# Side-chain replacements in an antibody Fv against a CRM domain-containing protein

The target was a CRM domain-containing protein from Methanosarcinaceae: MEKEKLYQLRSDASKISPILNIGKNGVTETLIEELNKQIKANRLVKVKVLKSAEEGKDLKTIADELAEATRSTLIDVRGRTVVLYR

The starting binder was an antibody Fv, comprising VH and VL: VH: QVELVQSGAEVKKPGESLKISCKGSGYDENEYAIGWVRQAPGKGLEWMGIILIYYLAPRYSPSFQGQVTISADKSISTAYLQWSSLKASDTAMYYCATRRPGQSGLDYWGQGTLVTVSS VL: DIALTQPASVSGSPGQSITISCTGTSSDVGDLDGVSWYQQHPGKAPKLMIYDVSKRPSGVSNRFSGSKSGNTASLTISGLQAEDEADYYCSSKNKFTRITVFGGGTKLTVL

Here is the predicted structure of the unmutated complex.
């Protein structure tokens, strides 16, 4: 991914709100199904990761799982949010 | 304790189809992914792709996208690598290996499946 | 679009320390993310020696250590032994696309 594209996507991501929360149940099949629908519709999406989701996994691991399971690009991980693009 | 057992060696002709398997035991498929690695004779390792077993979500290296199909059957803990039409250049050793989510490494490896494609 | 460059060969004598480098050469934005190292003896499957840059799996000798600085990762083998003679591969993924690649491999000869 080119640096200019990444910068633009991060800038765009600052203007959107999280569309889903990940809580104590973690990353489930149902969550991935919904996330795929949202990514297909909007291409750039933001997900909030609650502290309860980190029991047993850290934020980086959760972000990797989200990106891989949805076949998306990991744009940013900050402020307990994960930004995905496809 | 983790064990990956691959299907036996194959000798094929160009244009034939092939599906090879990798059966795993001793791991929780909800936490592990299965990766496929190619090694042509006398050459290095090439990452082909990976499947997240829990989601049945394959992801491919760009070099292999559209060239192979990676799939799995959760009920028998088995991952598959499949070609619809083999080429002579597909002659290689094919390894499957496990990876934990968020980890960089392929920690347990199968014994390899040698695929020979010749006319 | 990440490529990983390793030296084709390195050599050392028993008891010495050697280092194998692995450098990313991609034009994409991204550092090496999650570097792993594999040892492969002839005719055998690769074995994971280092993951997550510097962590050793259970059963891997502490003579093997990993590190990273910028886009260059290093595998260091101390107290070199004859059985360390093998091919060594690094692997990493693009921090954004999550696509994994292997380095071209390094043949370690123990003289």
């Amino acid at each position: 991914m080119e640096k200019e594209k990444l910068y633009q996507l991060r800038s765009d991501a600052s203007k959107i709100s999280p569309i889903l929360n990940i809580g104590k149940n973690g990353v489930t099949e149902t969550l991935i199904e919904e996330l795929n629908k949202q990514i297909k519709a909007n291409r750039l999406v933001k997900v909030k990761v609650l502290k309860s989701a980190e029991e047993g996994k850290d934020l980086k691991t959760i972000a990797d799982e989200l990106a891989e399971a949805t076949r998306s690009t990991l744009i940013d991980v900050r402020g307990r949010t994960v930004v995905l693009y496809r | 304790q983790v064990e990956l057992v691959q299907s036996g060696a194959e000798v094929k002709k160009p244009g034939e189809s092939l599906k090879i398997s990798c059966k795993g035991s001793g791991y929780d498929e909800n936490e592990y992914a299965i990766g496929w690695v190619r090694q042509a004779p006398g050459k290095g390792l090439e990452w082909m792709g990976i499947i997240l077993i829990y989601y049945l979500a394959p992801r491919y290296s760009p070099s292999f996208q559209g060239q192979v199909t990676i799939s799995a059957d959760k009920s028998i803990s088995t991952a598959y690598l499949q070609w619809s039409s083999l080429k002579a250049s597909d002659t290689a050793m094919y390894y499957c290996a496990t990876r934990r989510p968020g980890q960089s490494g392929l920690d347990y490896w199968g014994q390899g499946t040698l695929v020979t494609v010749s006319s | 679009d990440i490529a990983l460059t390793q030296p084709a060969s390195v050599s050392g004598s028993p008891g010495q320390s050697i280092t194998i480098s692995c450098t990313g050469t991609s034009s994409d934005v991204g550092d090496l993310d999650g570097v792993s190292w594999y040892q492969q003896h002839p005719g055998k499957a690769p074995k994971l020696m280092i993951y997550d840059v510097s962590k050793r799996p259970s059963g891997v000798s502490n003579r093997f250590s990993g590190s990273k600085s910028g886009n260059t990762a290093s595998l260091t083998i101390s107290g070199l032994q004859a059985e360390d003679e093998a091919d060594y591969y690094c692997s990493s993924k693009n921090k954004f696309t999550r696509i994994t690649v292997f380095g071209g491999g390094t043949k370690l000869t123990v003289l």

Binder residues carry the prefix H: (heavy) or L: (light), and target residues carry none. Numbering is sequential along each chain and follows no antibody scheme. All structures and binding changes were computed predictions, and none was measured.

The site spanned the target's N-terminus, a stretch from Val27 to Ile32, a helix bearing Lys60, Asp64, Glu65, Glu68 and Ala69, and the following loop and strand through Ile75. CDR-H2 lay across the Val27 stretch and the end of that acidic helix. CDR-H3 reached Glu68, while the light chain met the helix, the strand and the N-terminus.

Each candidate was built on the incumbent, the best design up to that point, and compared with it.

## H:Leu52Phe

H:Leu52 in CDR-H2 rested against Glu68 and Ala69. The predicted outcome for H:Leu52Phe, relative to the incumbent, was a large loss. The candidate could not be placed reliably on the target, so it is only an inference that this spot suited leucine's shape better than a flat ring.

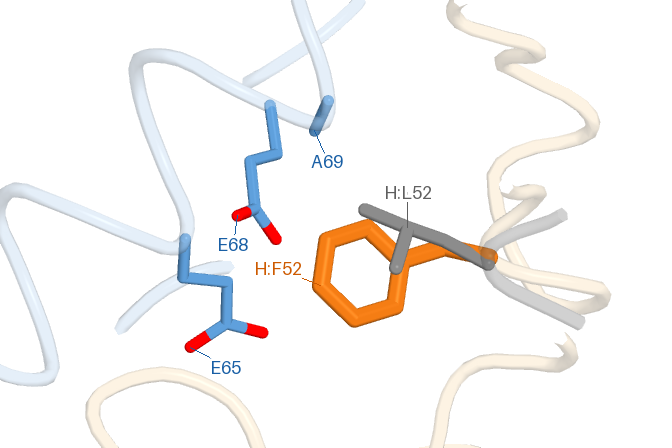
H:Leu52Phe is shown near Glu65, Glu68 and Ala69, with the old side chain gray, the new one orange and target residues blue. Each close-up shows one of several predicted models, with close polar atoms joined by dashes; a bond that most other predictions lack is treated as absent in the text.

## L:Val29Asp

L:Val29 in CDR-L1 lay against Lys3 and Leu6. L:Val29Asp was expected to leave the complex about as strong, and the incumbent stayed. Aspartate only grazed Met1, and L:Asp28 came near the like-charged Glu2. The valine's packing apparently contributed little.

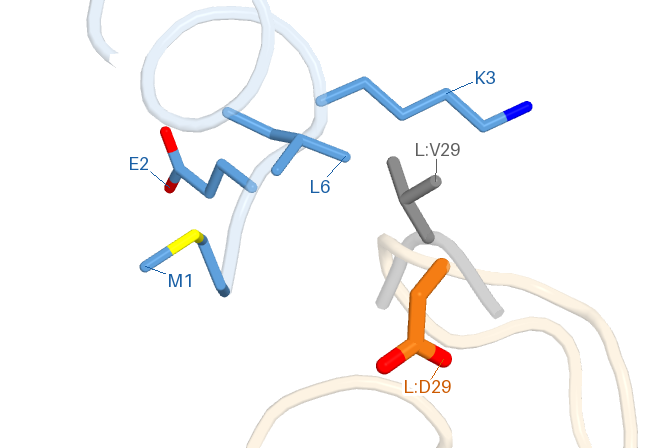
L:Val29Asp is shown with Met1, Glu2, Lys3 and Leu6.

## H:Arg99Asp and L:Arg98Gly

H:Arg99 in CDR-H3 formed a salt bridge with Glu68. L:Arg98 in CDR-L3 bridged to Asp64, touched Leu74 and sat near Lys60. With H:Arg99Asp and L:Arg98Gly, the binder was predicted to grip far worse. No dependable complex emerged. Removing positive charges and adding a negative one beside an acidic helix was a plausible cause, though neither replacement was tested alone.

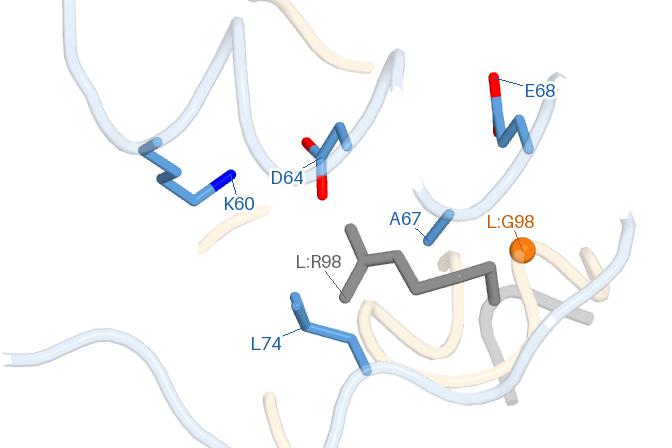
L:Arg98Gly is laid onto the earlier design's pose beside Lys60, Asp64, Glu68 and Leu74.

## L:Phe96Tyr

L:Phe96 in CDR-L3 contacted Leu6, and its backbone hydrogen-bonded to that of Leu74. Introduced into the binder, L:Phe96Tyr improved the predicted affinity, and this candidate became the incumbent. Tyrosine kept both contacts and added a hydrogen bond to Arg10. Its hydroxyl probably helped by reaching a polar partner without disturbing the ring's packing.

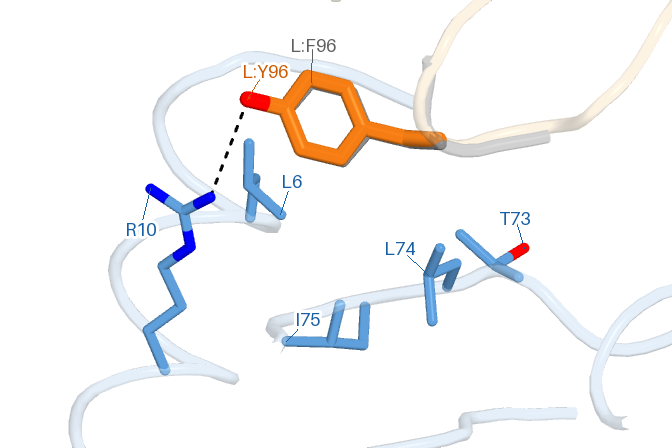
L:Phe96Tyr is shown with Leu6, Arg10 and Leu74.

## H:Arg99Gln and L:Thr97Phe

H:Arg99 paired with Glu68, while L:Thr97 in CDR-L3 only brushed Met1 and Thr73. Against the incumbent, H:Arg99Gln with L:Thr97Phe was modelled as far weaker. Its placement was too uncertain to read contacts from. The lost charge, the added bulk or both could have been responsible.

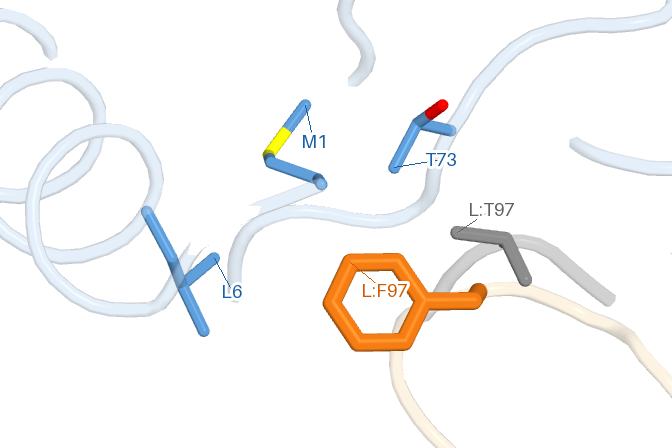
L:Thr97Phe is shown with Met1, Leu6 and Thr73.

## H:Leu52Tyr

H:Leu52 still sat against Glu68 and Ala69. Introducing H:Leu52Tyr sharply lowered the computed affinity. Tyrosine touched and hydrogen-bonded to Glu68 but gave up Ala69. The new polar bond apparently could not make up for leucine's fit against the helix.

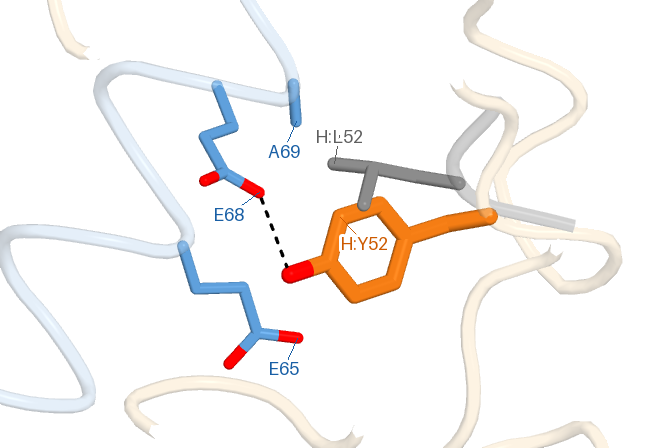
H:Leu52Tyr is shown with Glu65, Glu68 and Ala69.

## H:Arg99Lys and L:Arg98Glu

In this incumbent, H:Arg99 bridged to Glu68, and L:Arg98 bridged to Asp64 while lying against it and Ala67. The predicted outcome for H:Arg99Lys with L:Arg98Glu was a large loss, and no trustworthy arrangement was found. Glutamate may have been repelled by Asp64. However, lysine keeps arginine's charge without its reach or hydrogen-bonding geometry, so it could also have contributed.

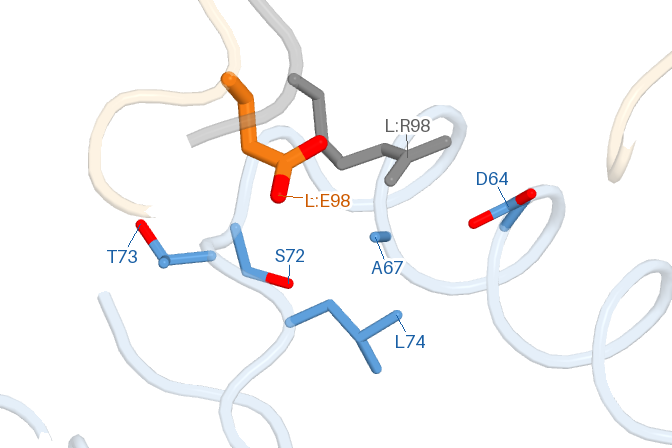
L:Arg98Glu is shown with Asp64, Ala67 and Leu74.

## L:Asp33Glu

L:Asp33 in CDR-L1 formed a salt bridge with Lys60 and lay near the like-charged Asp64. L:Asp33Glu was expected to leave binding essentially unchanged and was not kept. The longer acid lost the bridge and remained near Asp64, which suggested that this bridge mattered little.

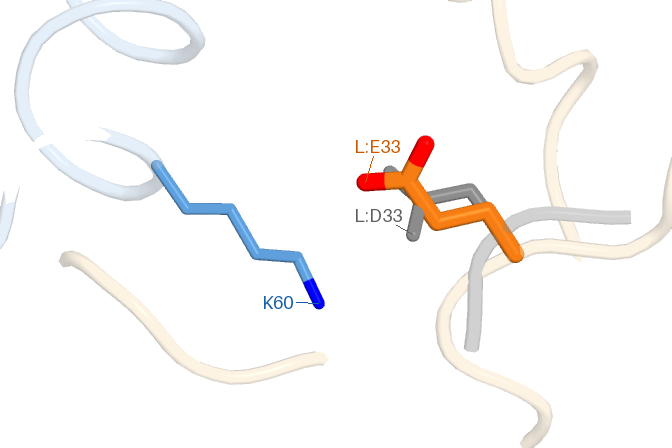
L:Asp33Glu is shown with Lys60.

## H:Leu52Ile

H:Leu52, which touched Glu68 and Ala69, was exchanged for its isomer. With H:Leu52Ile, the binder was predicted to grip far worse. Isoleucine retained both contacts, but nearby H:Tyr55 lost its packing against Val27, Thr28 and Glu65. Branching closer to the backbone may have shifted the loop. Together with the aromatic candidates, this pointed to a need for leucine's particular shape.

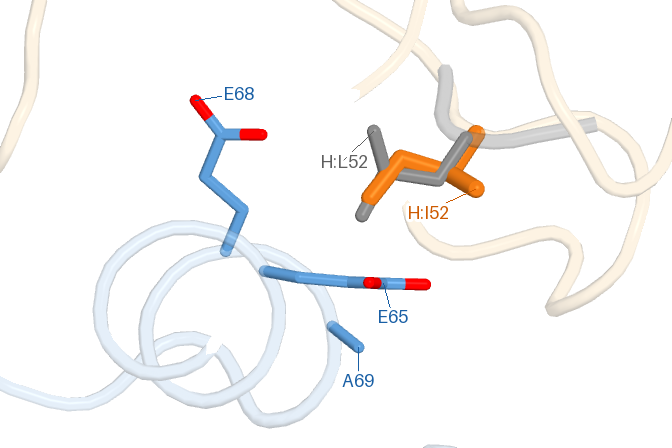
H:Leu52Ile is shown with Glu65, Glu68 and Ala69.

## H:Arg59Ile

H:Arg59 in CDR-H2 hydrogen-bonded to the backbone of Ala67 and lay along Arg71. Once introduced, H:Arg59Ile compromised the modelled affinity. Isoleucine touched Glu68 instead, and H:Tyr54 and H:Tyr55 lost some packing. A short nonpolar side chain cannot donate a hydrogen bond to the end of a helix, which probably explained part of the loss.

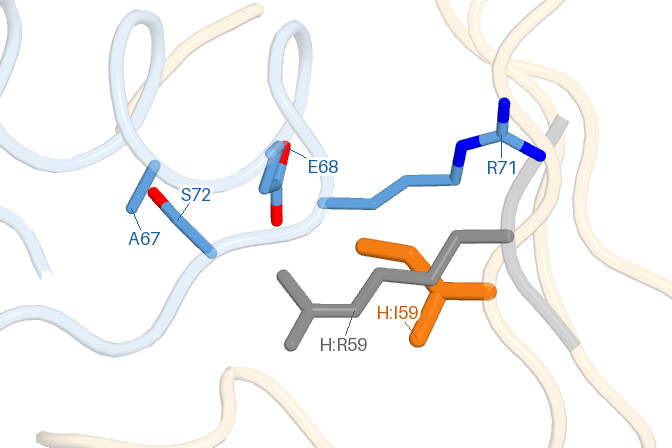
H:Arg59Ile is shown with Ala67, Glu68, Arg71 and Ser72.

## H:Ala57Asp

H:Ala57 in CDR-H2 nestled against Ala69. Compared with the incumbent, H:Ala57Asp was computed to be far weaker, and its position on the target was unresolved. A larger, charged group was probably ill suited to a small nonpolar contact next to Glu68.

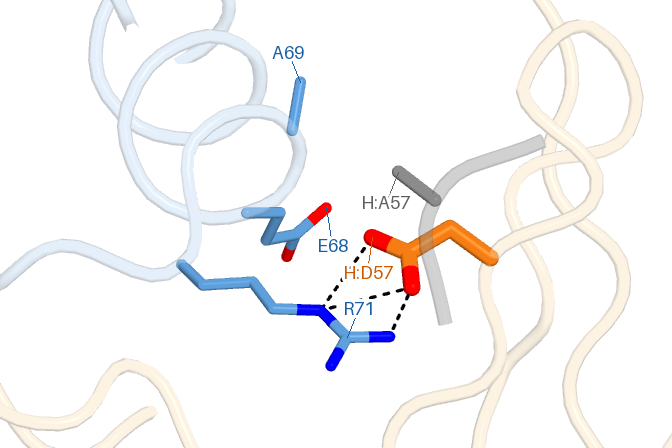
H:Ala57Asp is shown with Glu68, Ala69 and Arg71.

## H:Pro58Leu

H:Pro58 in CDR-H2 made only glancing contact with Arg71. H:Pro58Leu was expected to weaken the complex. Leucine's contact was equally faint, but H:Tyr55 lost packing against Thr28 and Glu65, and L:Val29 lost a backbone hydrogen bond with Met1. The effect therefore seemed indirect, perhaps acting through loop shape.

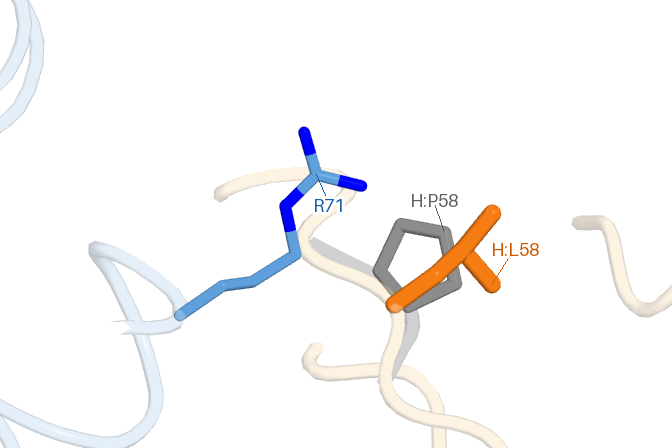
H:Pro58Leu is shown with Arg71.

## L:Tyr96Met

L:Tyr96 touched Leu6 and hydrogen-bonded to Arg10 and the Leu74 backbone. With L:Tyr96Met, the predicted grip was far worse. Methionine kept Leu6 and the backbone bond and reached Met1, but the Arg10 bond disappeared, as did contacts of L:Val29 with Met1 and Leu6. A flexible chain seemed a poor substitute for a rigid ring with a polar tip.

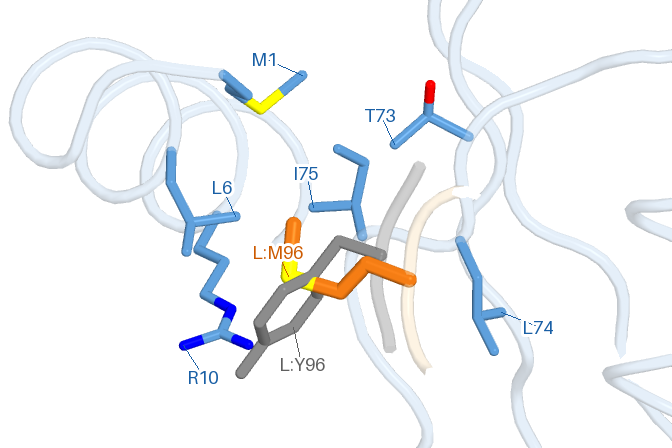
L:Tyr96Met is shown with Met1, Leu6, Arg10 and Leu74.

## H:Tyr54Leu and H:Tyr55Arg

In CDR-H2, H:Tyr54 rested on Thr28 and Glu29. H:Tyr55 lay among Val27, Thr28, Glu29, Ile32, Glu65 and Ala69, hydrogen-bonding to Glu65 and the Val27 backbone. Introducing H:Tyr54Leu and H:Tyr55Arg greatly lowered the predicted affinity and left no credible binding geometry. Losing the well-surrounded H:Tyr55 ring was a plausible cause, but the two effects could not be separated.

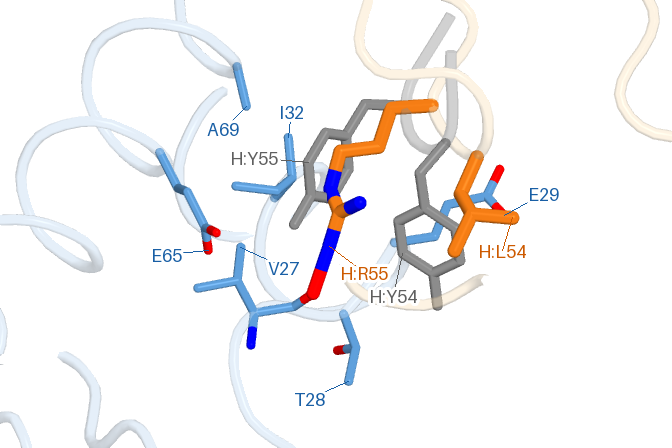
H:Tyr54Leu and H:Tyr55Arg are shown with Val27, Thr28, Glu29, Ile32, Glu65 and Ala69.

## H:Tyr54Arg and H:Pro58Thr

H:Tyr54 contacted Thr28 and Glu29, while H:Pro58 skimmed Arg71. The predicted outcome for H:Tyr54Arg with H:Pro58Thr was a large gain, and both passed into the new incumbent. Arginine lay against Glu29, formed a salt bridge with it and hydrogen-bonded to the Val27 backbone. Threonine hardly engaged Arg71. Charge complementarity offered the more visible explanation, but replacing proline could also have relaxed the loop, so the credit belonged to the pair.

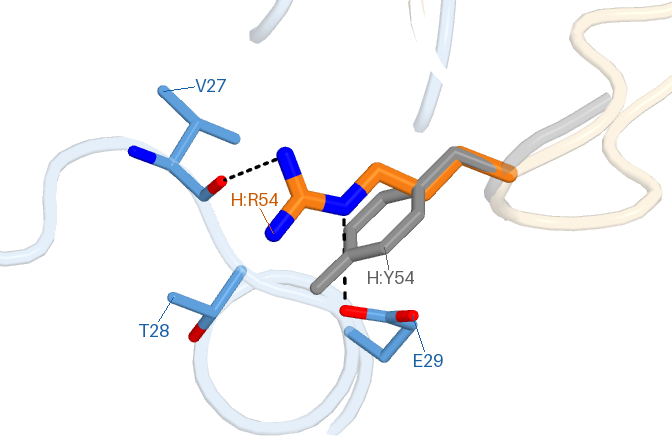
H:Tyr54Arg is shown with Val27, Thr28 and Glu29.

## L:Tyr96Trp

In the new incumbent, L:Tyr96 touched Leu6 and kept its backbone bond to Leu74, although the Arg10 bond was absent. Placed in this binder, L:Tyr96Trp severely compromised the computed affinity. Tryptophan preserved those contacts and added packing against Arg10 and Ile75, so the contacts did not explain the loss. The larger ring may have fitted awkwardly.

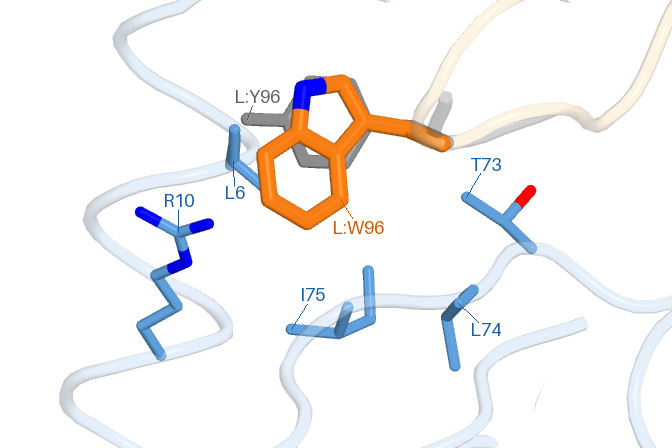
L:Tyr96Trp is shown with Leu6, Arg10, Leu74 and Ile75.

## H:Tyr55Phe

H:Tyr55 contacted Glu29, Ile32, Glu65 and Ala69, with hydrogen bonds to Glu65 and the Val27 backbone. Against the incumbent, H:Tyr55Phe was predicted to be weaker. Phenylalanine remained well packed but lost both bonds and its contact with Glu65. Elsewhere, L:Lys93 lost a salt bridge to Asp64, and L:Arg98 left Leu74. Since only the hydroxyl had been removed, that group probably helped seat the interface.

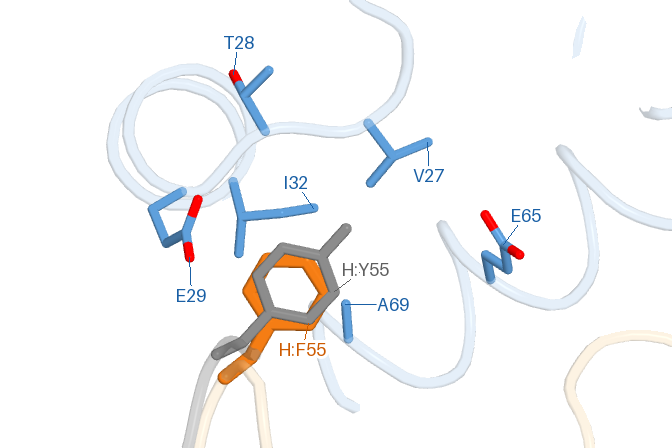
H:Tyr55Phe is shown with Val27, Glu29, Ile32, Glu65 and Ala69.

## H:Pro101Leu

H:Pro101 in CDR-H3 had no consistent contact with the target. Introducing H:Pro101Leu raised the predicted affinity, and the candidate became the incumbent. Leucine settled against Glu65. H:Arg54 switched its salt bridge from Glu29 to Glu65, framework residue H:Lys74 took up Glu29, and H:Arg59 gained a bridge to Glu68, while H:Tyr55 lost its bond to Val27. The gain may have reflected both the new packing and the rearranged charge pairs.

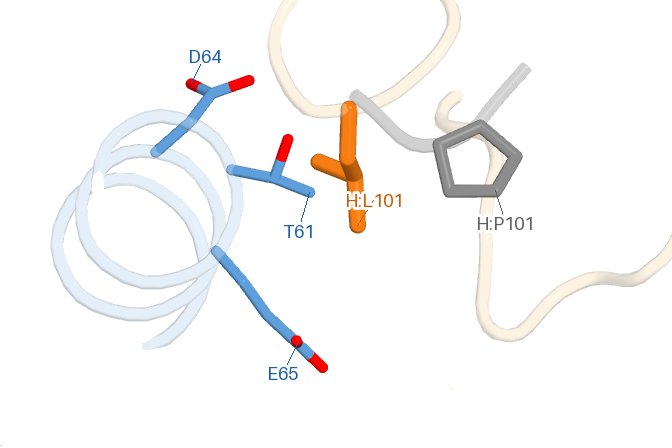
H:Pro101Leu is shown with Thr61, Asp64 and Glu65.

## The resulting design and what the target wants

The best design carried L:Phe96Tyr, H:Tyr54Arg, H:Pro58Thr and H:Pro101Leu. Its interface was modelled with confidence, and it was predicted to bind far better than the start.

Its sequence was: VH: QVELVQSGAEVKKPGESLKISCKGSGYDENEYAIGWVRQAPGKGLEWMGIILIRYLATRYSPSFQGQVTISADKSISTAYLQWSSLKASDTAMYYCATRRLGQSGLDYWGQGTLVTVSS VL: DIALTQPASVSGSPGQSITISCTGTSSDVGDLDGVSWYQQHPGKAPKLMIYDVSKRPSGVSNRFSGSKSGNTASLTISGLQAEDEADYYCSSKNKYTRITVFGGGTKLTVL

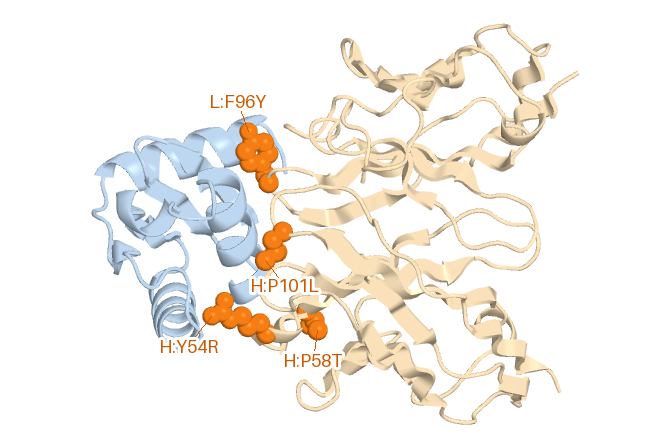
The whole final complex is shown with the target pale blue, the binder pale orange and side chains that differ from the start as orange spheres.

The predictions favored positive side chains facing the acidic Glu29, Asp64, Glu65 and Glu68. In the final complex, salt bridges to these came from H:Arg54, H:Arg59, H:Lys74, H:Arg99 and L:Arg98. Only H:Arg59 was tested alone, and it also bonded to the target's backbone. H:Arg54 was favored in company with H:Thr58.

The predictions also favored closely fitted packing on the helix, with leucine at H:52, a small alanine at H:57 and leucine at H:101. Tyrosine was preferred at H:55 and L:96, where a ring could rest on Ile32 or Leu6 and a hydroxyl could reach Glu65 or Arg10. L:29 and L:33 each tolerated the one replacement tried.

The changes to avoid, on these predictions, were acids at H:57, H:99 or L:98 (the last two tested only in pairs), aromatic or β-branched residues at H:52, isoleucine at H:59, leucine at H:58, phenylalanine at H:55, and methionine or tryptophan at L:96.